Side-chain replacements in a minibinder against a WXG100 protein

The starting design was a 63-residue minibinder made of two helices joined by a loop. It lay lengthwise along the helices of its target, a WXG100 family type VII secretion target protein from Actinomycetes.

Target sequence: MSQHIAVTPTELRDQATQVSNGAADVSELLGRLLGQVRDLAARWEGSGSEAFQQLFEEWRQGADMTRQGMEGIAAFLNNAATAFEDVDDQIRQAAQR

Starting binder sequence: MKDELKKDMEEIQKDLQELTEKLEKLKKDVDEAGDDEGSKKISYFIYMLKQMEFGLEKEIKNM

Predicted complex (target, then binder):
Amino acid sequence: MSQHIAVTPTELRDQATQVSNGAADVSELLGRLLGQVRDLAARWEGSGSEAFQQLFEEWRQGADMTRQGMEGIAAFLNNAATAFEDVDDQIRQAAQR
Amino acid sequence: MKDELKKDMEEIQKDLQELTEKLEKLKKDVDEAGDDEGSKKISYFIYMLKQMEFGLEKEIKNM
Repeated sequence: MSQHIAVTPTELRDQATQVSNGAADVSELLGRLLGQVRDLAARWEGSGSEAFQQLFEEWRQGADMTRQGMEGIAAFLNNAATAFEDVDDQIRQAAQR
Repeated sequence: MKDELKKDMEEIQKDLQELTEKLEKLKKDVDEAGDDEGSKKISYFIYMLKQMEFGLEKEIKNM
């Protein structure tokens, strides 16, 4: 069965831009959350603080990995759109010759 | 003081839920773009965020 995805380079690039904008929004919210968690951890100085700080560190690492993954997805889609444009241009130029 | 710390943790939980919603929307956009691997990565991150939210709730409950 043939699969049918976005059919034009312009549509693929628009989708990549939308994903890049969404990834930027996620990254901004993650940065805000990291600041909130850091401020919270600075005020948490009780006898149970070591276990809680390890939870925050694991959470911080997960948030950082999520942010890196978002950047990779956006870069992948932009690269795919560029490669699709290059192939489409070569086909169009060959047809014109 | 303890109430203040717990309230801040609950606000962080609320922001985690907002982040999860944004990731779910991003997943739909990535699915429409045909990037199956990207969609799976986002799903894994959503799962990780929900696990972290659950862990934070558990700590709040023990306060």

Nothing was tested in the laboratory, and all structures and effects on binding described here were computed.

The binder's first helix ran from the target's Leu40 and Trp44, past Leu33 and Val26, to Val19. Along the way, the binder's Asp8 paired with target Arg43, and its Ile12 and Leu19 met largely nonpolar surface. The second helix ran back past the target's Ile73, Thr66, Trp59 and Phe52. A script chose the replacements, making each in the best design so far, called the parent.

1. I12G removed a side chain from the binder's first helix, where Ile12 had rested against the target's Gln36, Val37 and Leu40. The design scored below the parent and was dropped. Its position on the target could not be predicted reliably, so no new contacts could be read. Glycine probably cost both nonpolar contact and helix stability.

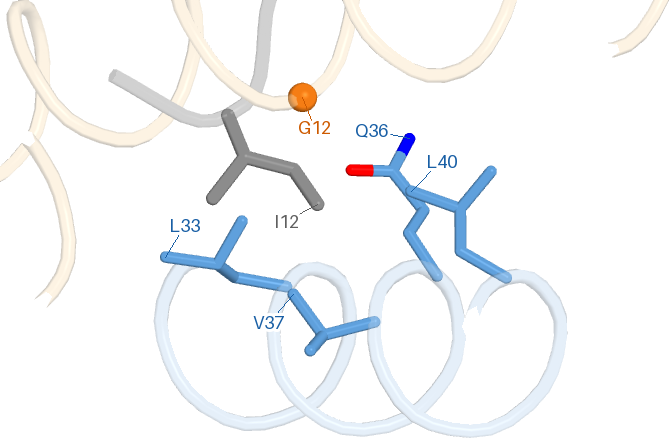
Close-up of I12G near target Leu33, Gln36, Val37 and Leu40, with the old side chain gray, the new one orange and the target's residues blue. Throughout, dashed lines are the polar contacts of just the one model drawn; only those that persist from model to model count as bonds in the text.

2. L16V shortened Leu16, a first-helix residue that had touched the target's Trp59. The design ranked about level with the parent, which was retained. Val16 met target Leu33 instead, and one nonpolar contact may simply have stood in for another.

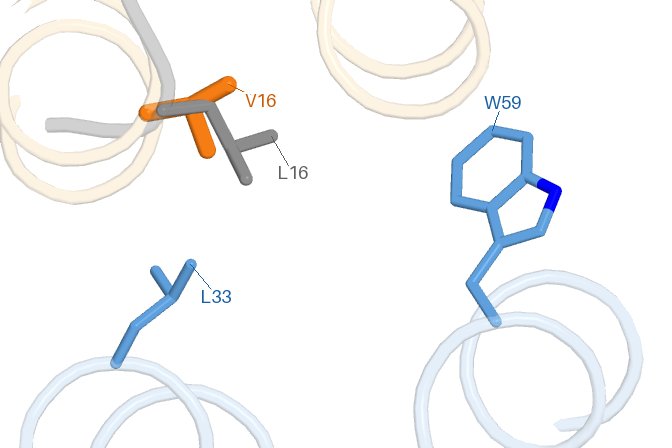
Close-up of L16V with target Leu33 and Trp59.

3. E59K reversed a charge near the end of the binder's second helix, where Glu59 had lain against the target's Phe52 and Leu55. The replacement was computed to be roughly neutral and was not kept. Lys59 reached target Trp44, which the binder's Leu5 no longer touched. Neither residue formed a salt bridge, which may be why the sign of the charge mattered little.

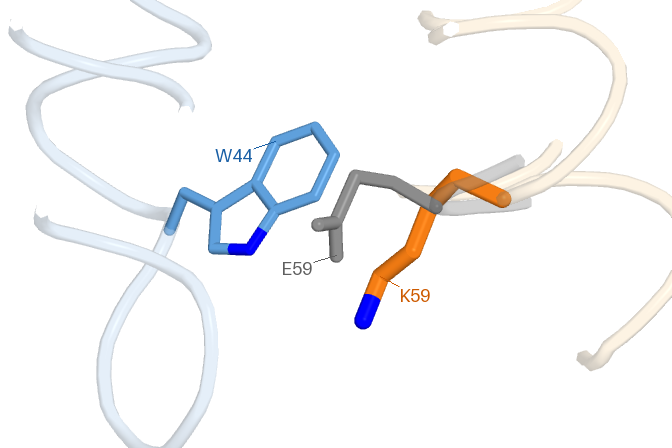
Close-up of E59K with target Trp44, the old binder laid onto the new pose.

4. In K22I, isoleucine took the place of a first-helix lysine that had leaned on the target's Leu29. The ranking hardly moved, and the parent stayed. Ile22 lay beside target Asp25, an acidic partner with little to offer a hydrocarbon. Gains and losses elsewhere, including a shift of the binder's Leu19 from target Leu33 to Trp59, may have balanced out.

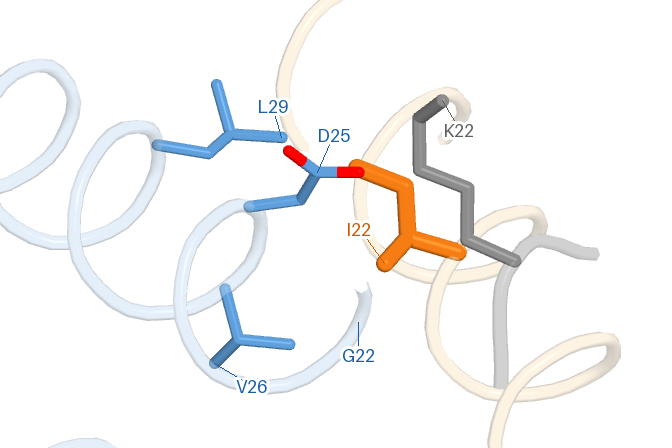
Close-up of K22I with target Gly22, Asp25, Val26 and Leu29.

5. E18R put a positive charge on the first helix, where Glu18 had also touched the target's Leu29. This design scored about the same as the parent and was set aside. Arg18 came close to the like charge of target Arg32, while the binder's Leu26 and Ile42 picked up target Met70. Water may have softened the repulsion, or the added contacts may have offset it.

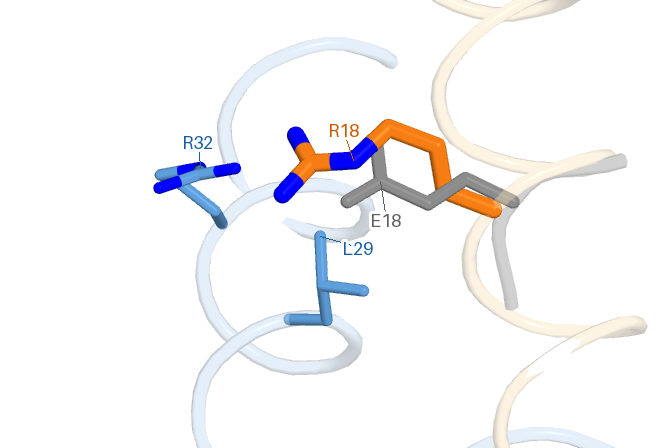
Close-up of E18R with target Leu29 and Arg32.

6. D29A trimmed Asp29, late in the first helix, which had formed a hydrogen bond to the target's Gln18. It ranked neither higher nor lower to any real degree, so the parent remained. Ala29 only grazed Gln18. The lost bond had probably been worth little, as is common where water can satisfy both partners.

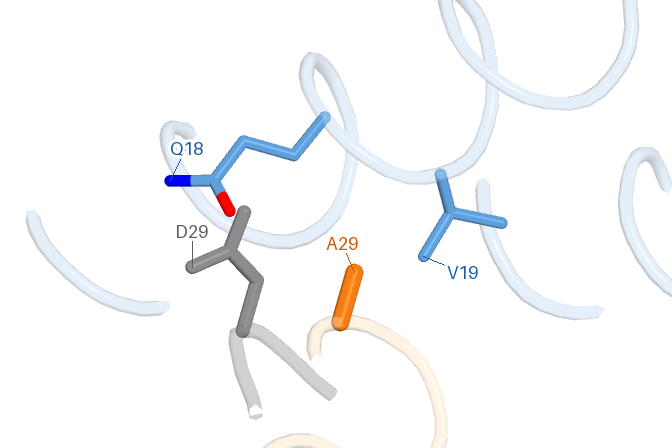
Close-up of D29A with target Gln18 and Val19.

7. L49T introduced a smaller, polar residue midway along the second helix, where Leu49 had made no consistent contact with the target. The design scored far above the parent and took its place. Thr49 formed a hydrogen bond to target Trp59, and the binder's Leu26, Phe45 and Gln51 gained contacts with target Met70, Gly62 and Leu55, respectively. Tryptophan's mostly nonpolar ring carries an NH group that a hydroxyl can accept a bond from. Satisfying it with a compact side chain plausibly helped the helix settle against the target.

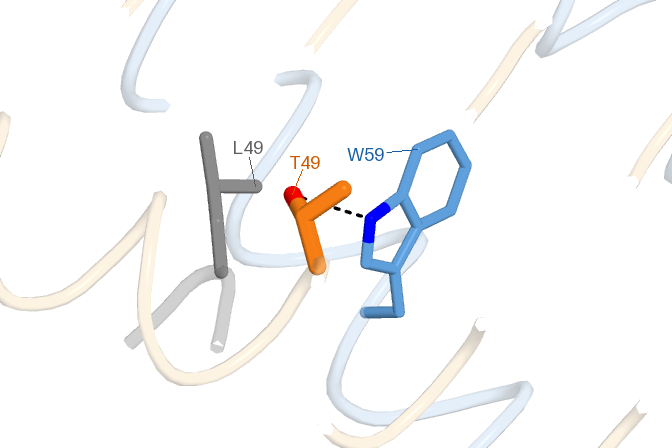
Close-up of L49T with target Trp59.

8. M48A cut back the neighboring Met48, which in the new parent touched the target's Glu58. The computed effect was negligible, and the replacement was left behind. Ala48 met target Trp59, while the binder's Lys41 and Tyr44 reached target Met65 and Gly62. Small adjustments along the helix seemed to make up for the shorter side chain.

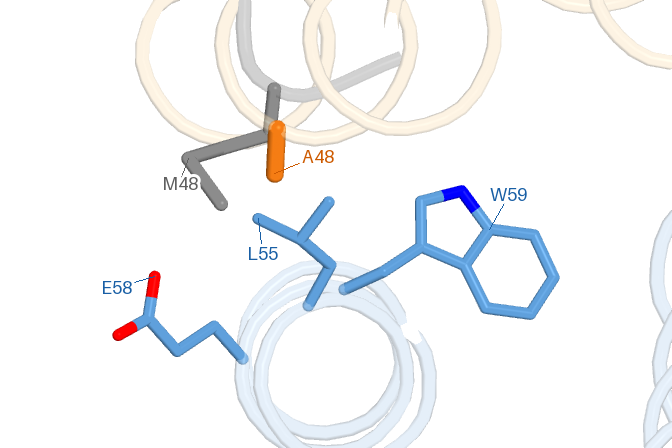
Close-up of M48A with target Leu55, Glu58 and Trp59.

9. M48L exchanged the same methionine, beside target Glu58, for a branched residue of similar size. The design ranked alongside the parent without displacing it. Leu48 kept the contact with Glu58 and added target Trp59. Together with the alanine result, this suggested that the position was indifferent to side-chain size over this range.

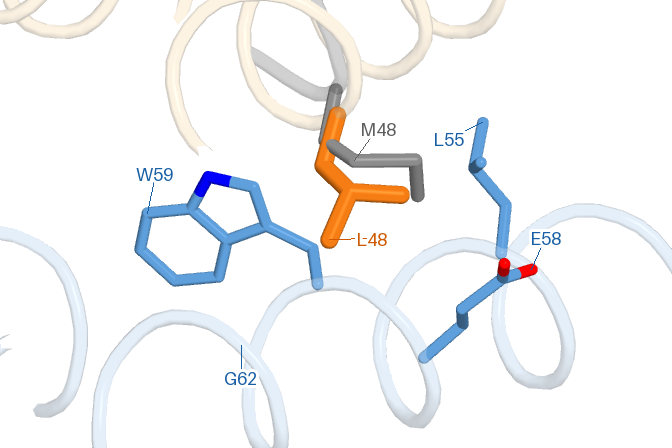
Close-up of M48L with target Leu55, Glu58, Trp59 and Gly62.

10. K41M removed a charge early in the second helix, where Lys41 had found no regular partner on the target. The replacement was computed to be favorable, and this design became the parent. Met41 lay across the target's Thr66, Gly69, Met70 and Ile73, and the binder's Met48 gained target Gly62. Methionine has roughly the reach of lysine but no charge to keep in water, which likely let it cover the shallow, largely nonpolar patch around Gly69.

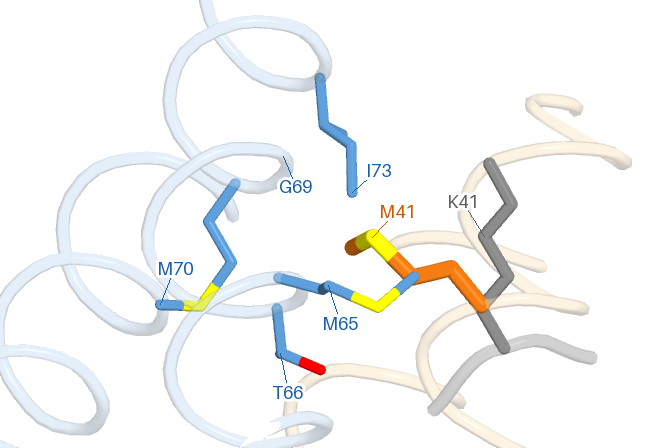
Close-up of K41M with target Met65, Thr66, Gly69, Met70 and Ile73.

11. L5I changed the branching of Leu5, near the start of the first helix, which had touched the target's Leu40 and Trp44. The design scored on a par with the parent and was not carried forward. Ile5 held on to Leu40 but lost Trp44, a contact that apparently contributed little from this position.

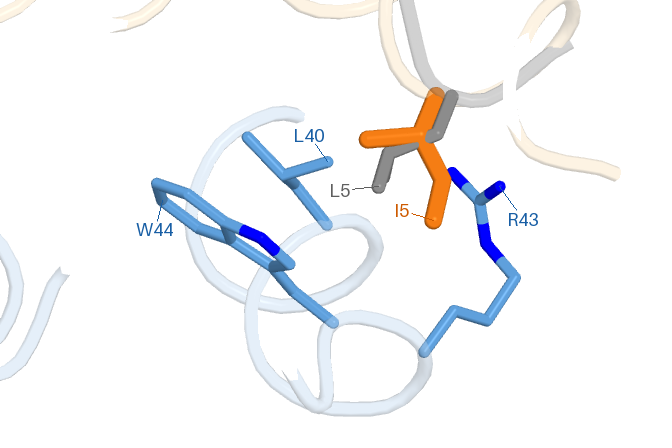
Close-up of L5I with target Leu40, Arg43 and Trp44.

12. D35M altered the loop between the binder's helices, where Asp35 sat against the target's Phe76. This design ranked higher and became the new parent. Met35 touched the target's Ile73 and Leu77 as well as Phe76. A flexible, nonpolar side chain probably suited this hydrophobic cluster better than a carboxylate, which is costly to take out of water.

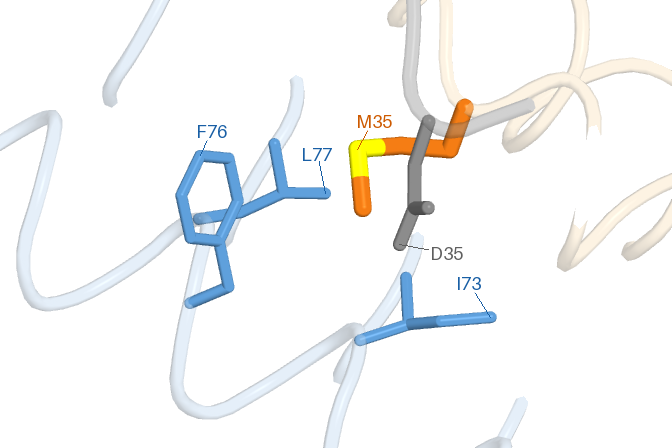
Close-up of D35M with target Ile73, Phe76 and Leu77.

13. L5I was made again, now in a parent whose Leu5 touched only target Leu40. The result was computed to be essentially unchanged, and leucine stayed. Ile5 merely brushed the target's Leu40 and Arg43, a further sign that this end of the helix did not depend on a close fit at position 5.

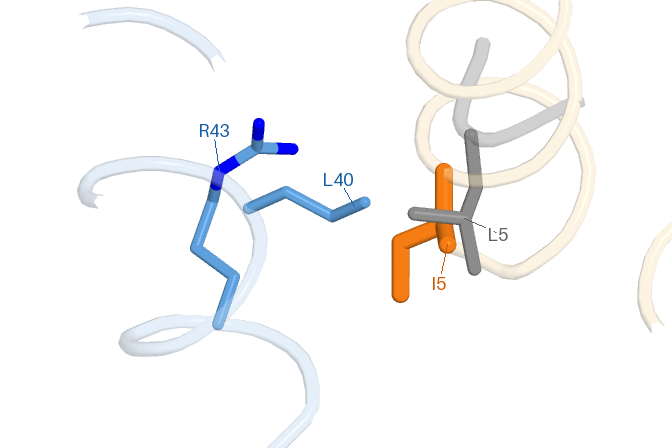
Close-up of L5I with target Leu40 and Arg43.

14. I12K placed a charged residue where the binder's Ile12 met the target's Gln36, Val37 and Leu40. The design scored close to the parent, which was kept. Lys12 formed a hydrogen bond to Gln36 and still lay against Leu40, although the binder's Asp15 lost its salt bridge with target Arg32. Unlike glycine, lysine favors a helix and has a hydrocarbon stem, which may have done enough of isoleucine's work.

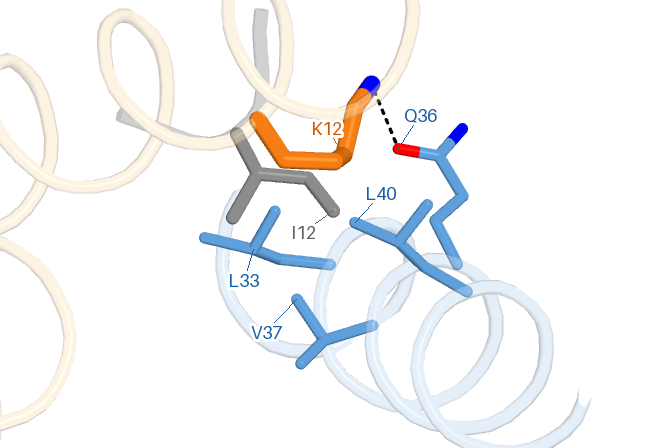
Close-up of I12K with target Leu33, Gln36, Val37 and Leu40.

15. M48A returned in a parent where the binder's Met48 touched the target's Glu58, Trp59 and Gly62. There was no clear change in rank, and the replacement was not adopted. Ala48 made only glancing contact with Trp59. Even with its broader footprint, the methionine seemed to add little to predicted binding.

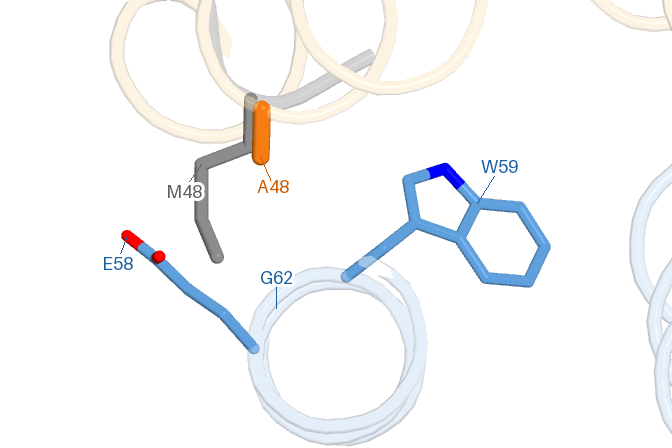
Close-up of M48A with target Glu58, Trp59 and Gly62.

16. F45Q exchanged an aromatic ring on the second helix for an amide. Phe45 had rested among the target's Leu30, Trp59, Gly62, Ala63 and Thr66. The replacement was computed to be unfavorable and was discarded. Gln45 stayed against Gly62, Ala63 and Thr66, forming hydrogen bonds to Thr66 and the backbone of Ala63, but it no longer reached Leu30 or Trp59. The binder's Met48 also lost target Gly62. The new bonds apparently could not repay the loss of a broad nonpolar ring.

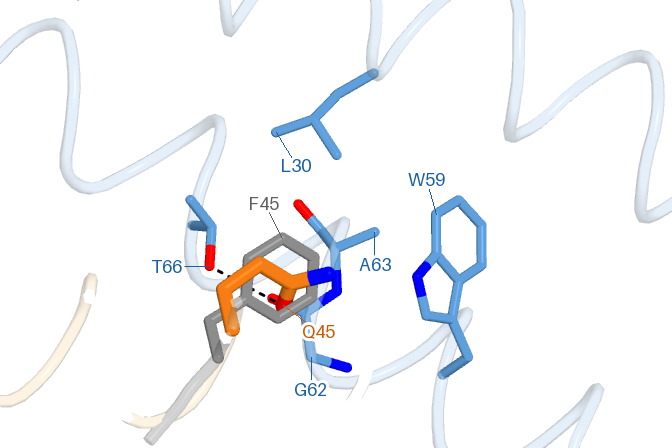
Close-up of F45Q with target Leu30, Trp59, Gly62, Ala63 and Thr66.

17. D15Y put a large aromatic residue on the first helix. Asp15 had touched the target's Leu29 and Leu33, with a salt bridge to Arg32 and a hydrogen bond to Gln36. The design ranked about even with the parent, so aspartate remained. Tyr15 lay against Leu29, Leu33 and Gln36 without those polar bonds, and the binder's Glu18 also lost its salt bridge with Arg32. Contact from the ring may have made up the difference.

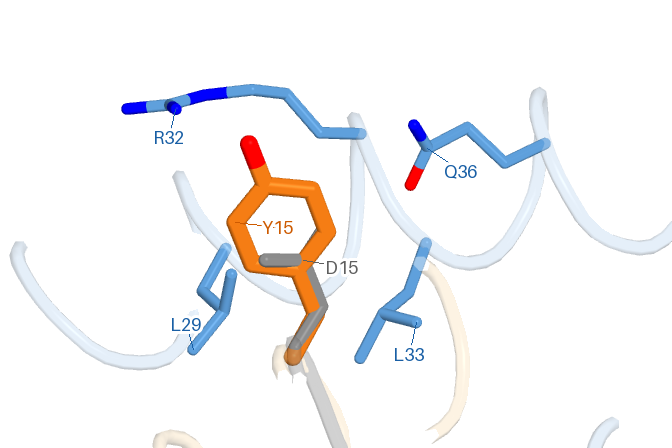
Close-up of D15Y with target Leu29, Arg32, Leu33 and Gln36.

18. T49I exchanged the hydroxyl of the binder's Thr49, which was hydrogen-bonded to the target's Trp59, for an ethyl group. The design scored far below the parent and was rejected. Ile49 touched Trp59 but could not form the bond, and the binder's Met52 lost target Val37. Both leucine and isoleucine had now ranked far lower than threonine here, which pointed to the hydroxyl, although threonine's smaller size may also have mattered.

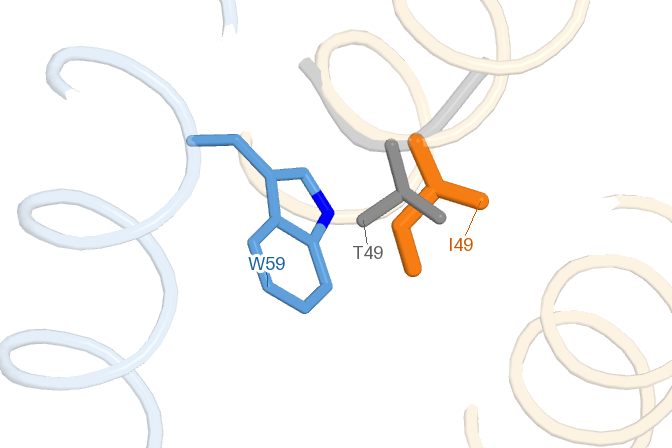
Close-up of T49I with target Trp59.

19. E11K reversed the charge of Glu11, a first-helix residue at the very fringe of the target's Gln36. The computed outcome was neutral, and the parent stood. Lys11 came near the positively charged Arg32 of the target. As at position 18, the like charge carried no evident penalty, perhaps because both side chains could stay in water.

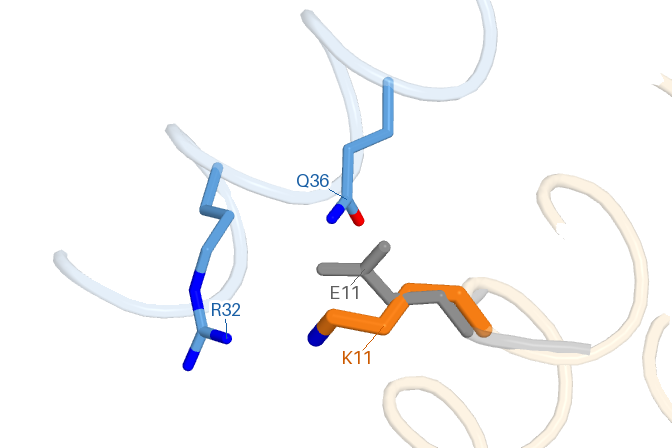
Close-up of E11K with target Arg32 and Gln36.

The best design overall was design 12, which carried D35M/K41M/L49T. It ranked far higher than the starting design, and its interface was predicted with confidence.

Final binder sequence: MKDELKKDMEEIQKDLQELTEKLEKLKKDVDEAGMDEGSKMISYFIYMTKQMEFGLEKEIKNM

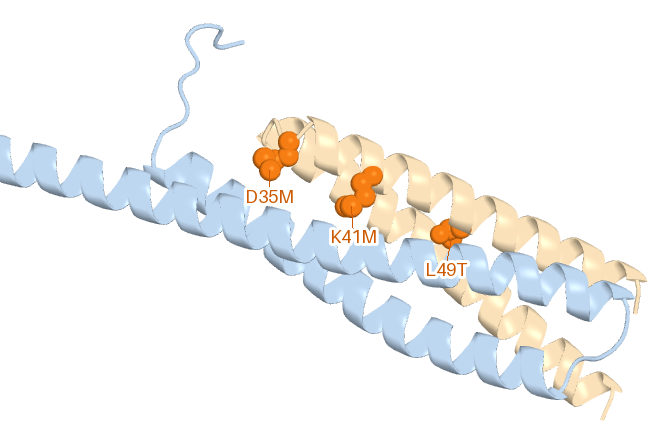
The whole final complex, with the target pale blue, the binder pale orange and the side chains that differ from the start as orange spheres.

For this target, the predictions favored above all a compact hydrogen-bonding partner for its Trp59, supplied by threonine at binder position 49. Beside it they favored a broad nonpolar side chain, the binder's Phe45, reaching target Leu30 and Trp59. They also favored flexible, uncharged residues in place of charged ones further along the same target helix: the binder's Met41 over Thr66 and Gly69, and its Met35 against Ile73, Phe76 and Leu77.

Binder position 12 seemed to need a side chain able to reach target Leu40, and either isoleucine or lysine served. The binder's Leu19 and Met52 also made broad nonpolar contact in the final model, but neither was varied. Binder positions 5, 11, 15, 16, 18, 22, 29, 48 and 59 accepted the replacements tried with little computed effect, even where a salt bridge or hydrogen bond was lost.

The predictions argued against leucine or isoleucine at binder position 49, glutamine at 45 and glycine at 12. They favored matching each side chain to its own patch of the target, with a hydroxyl at Trp59 and nonpolar cover on the surface around it.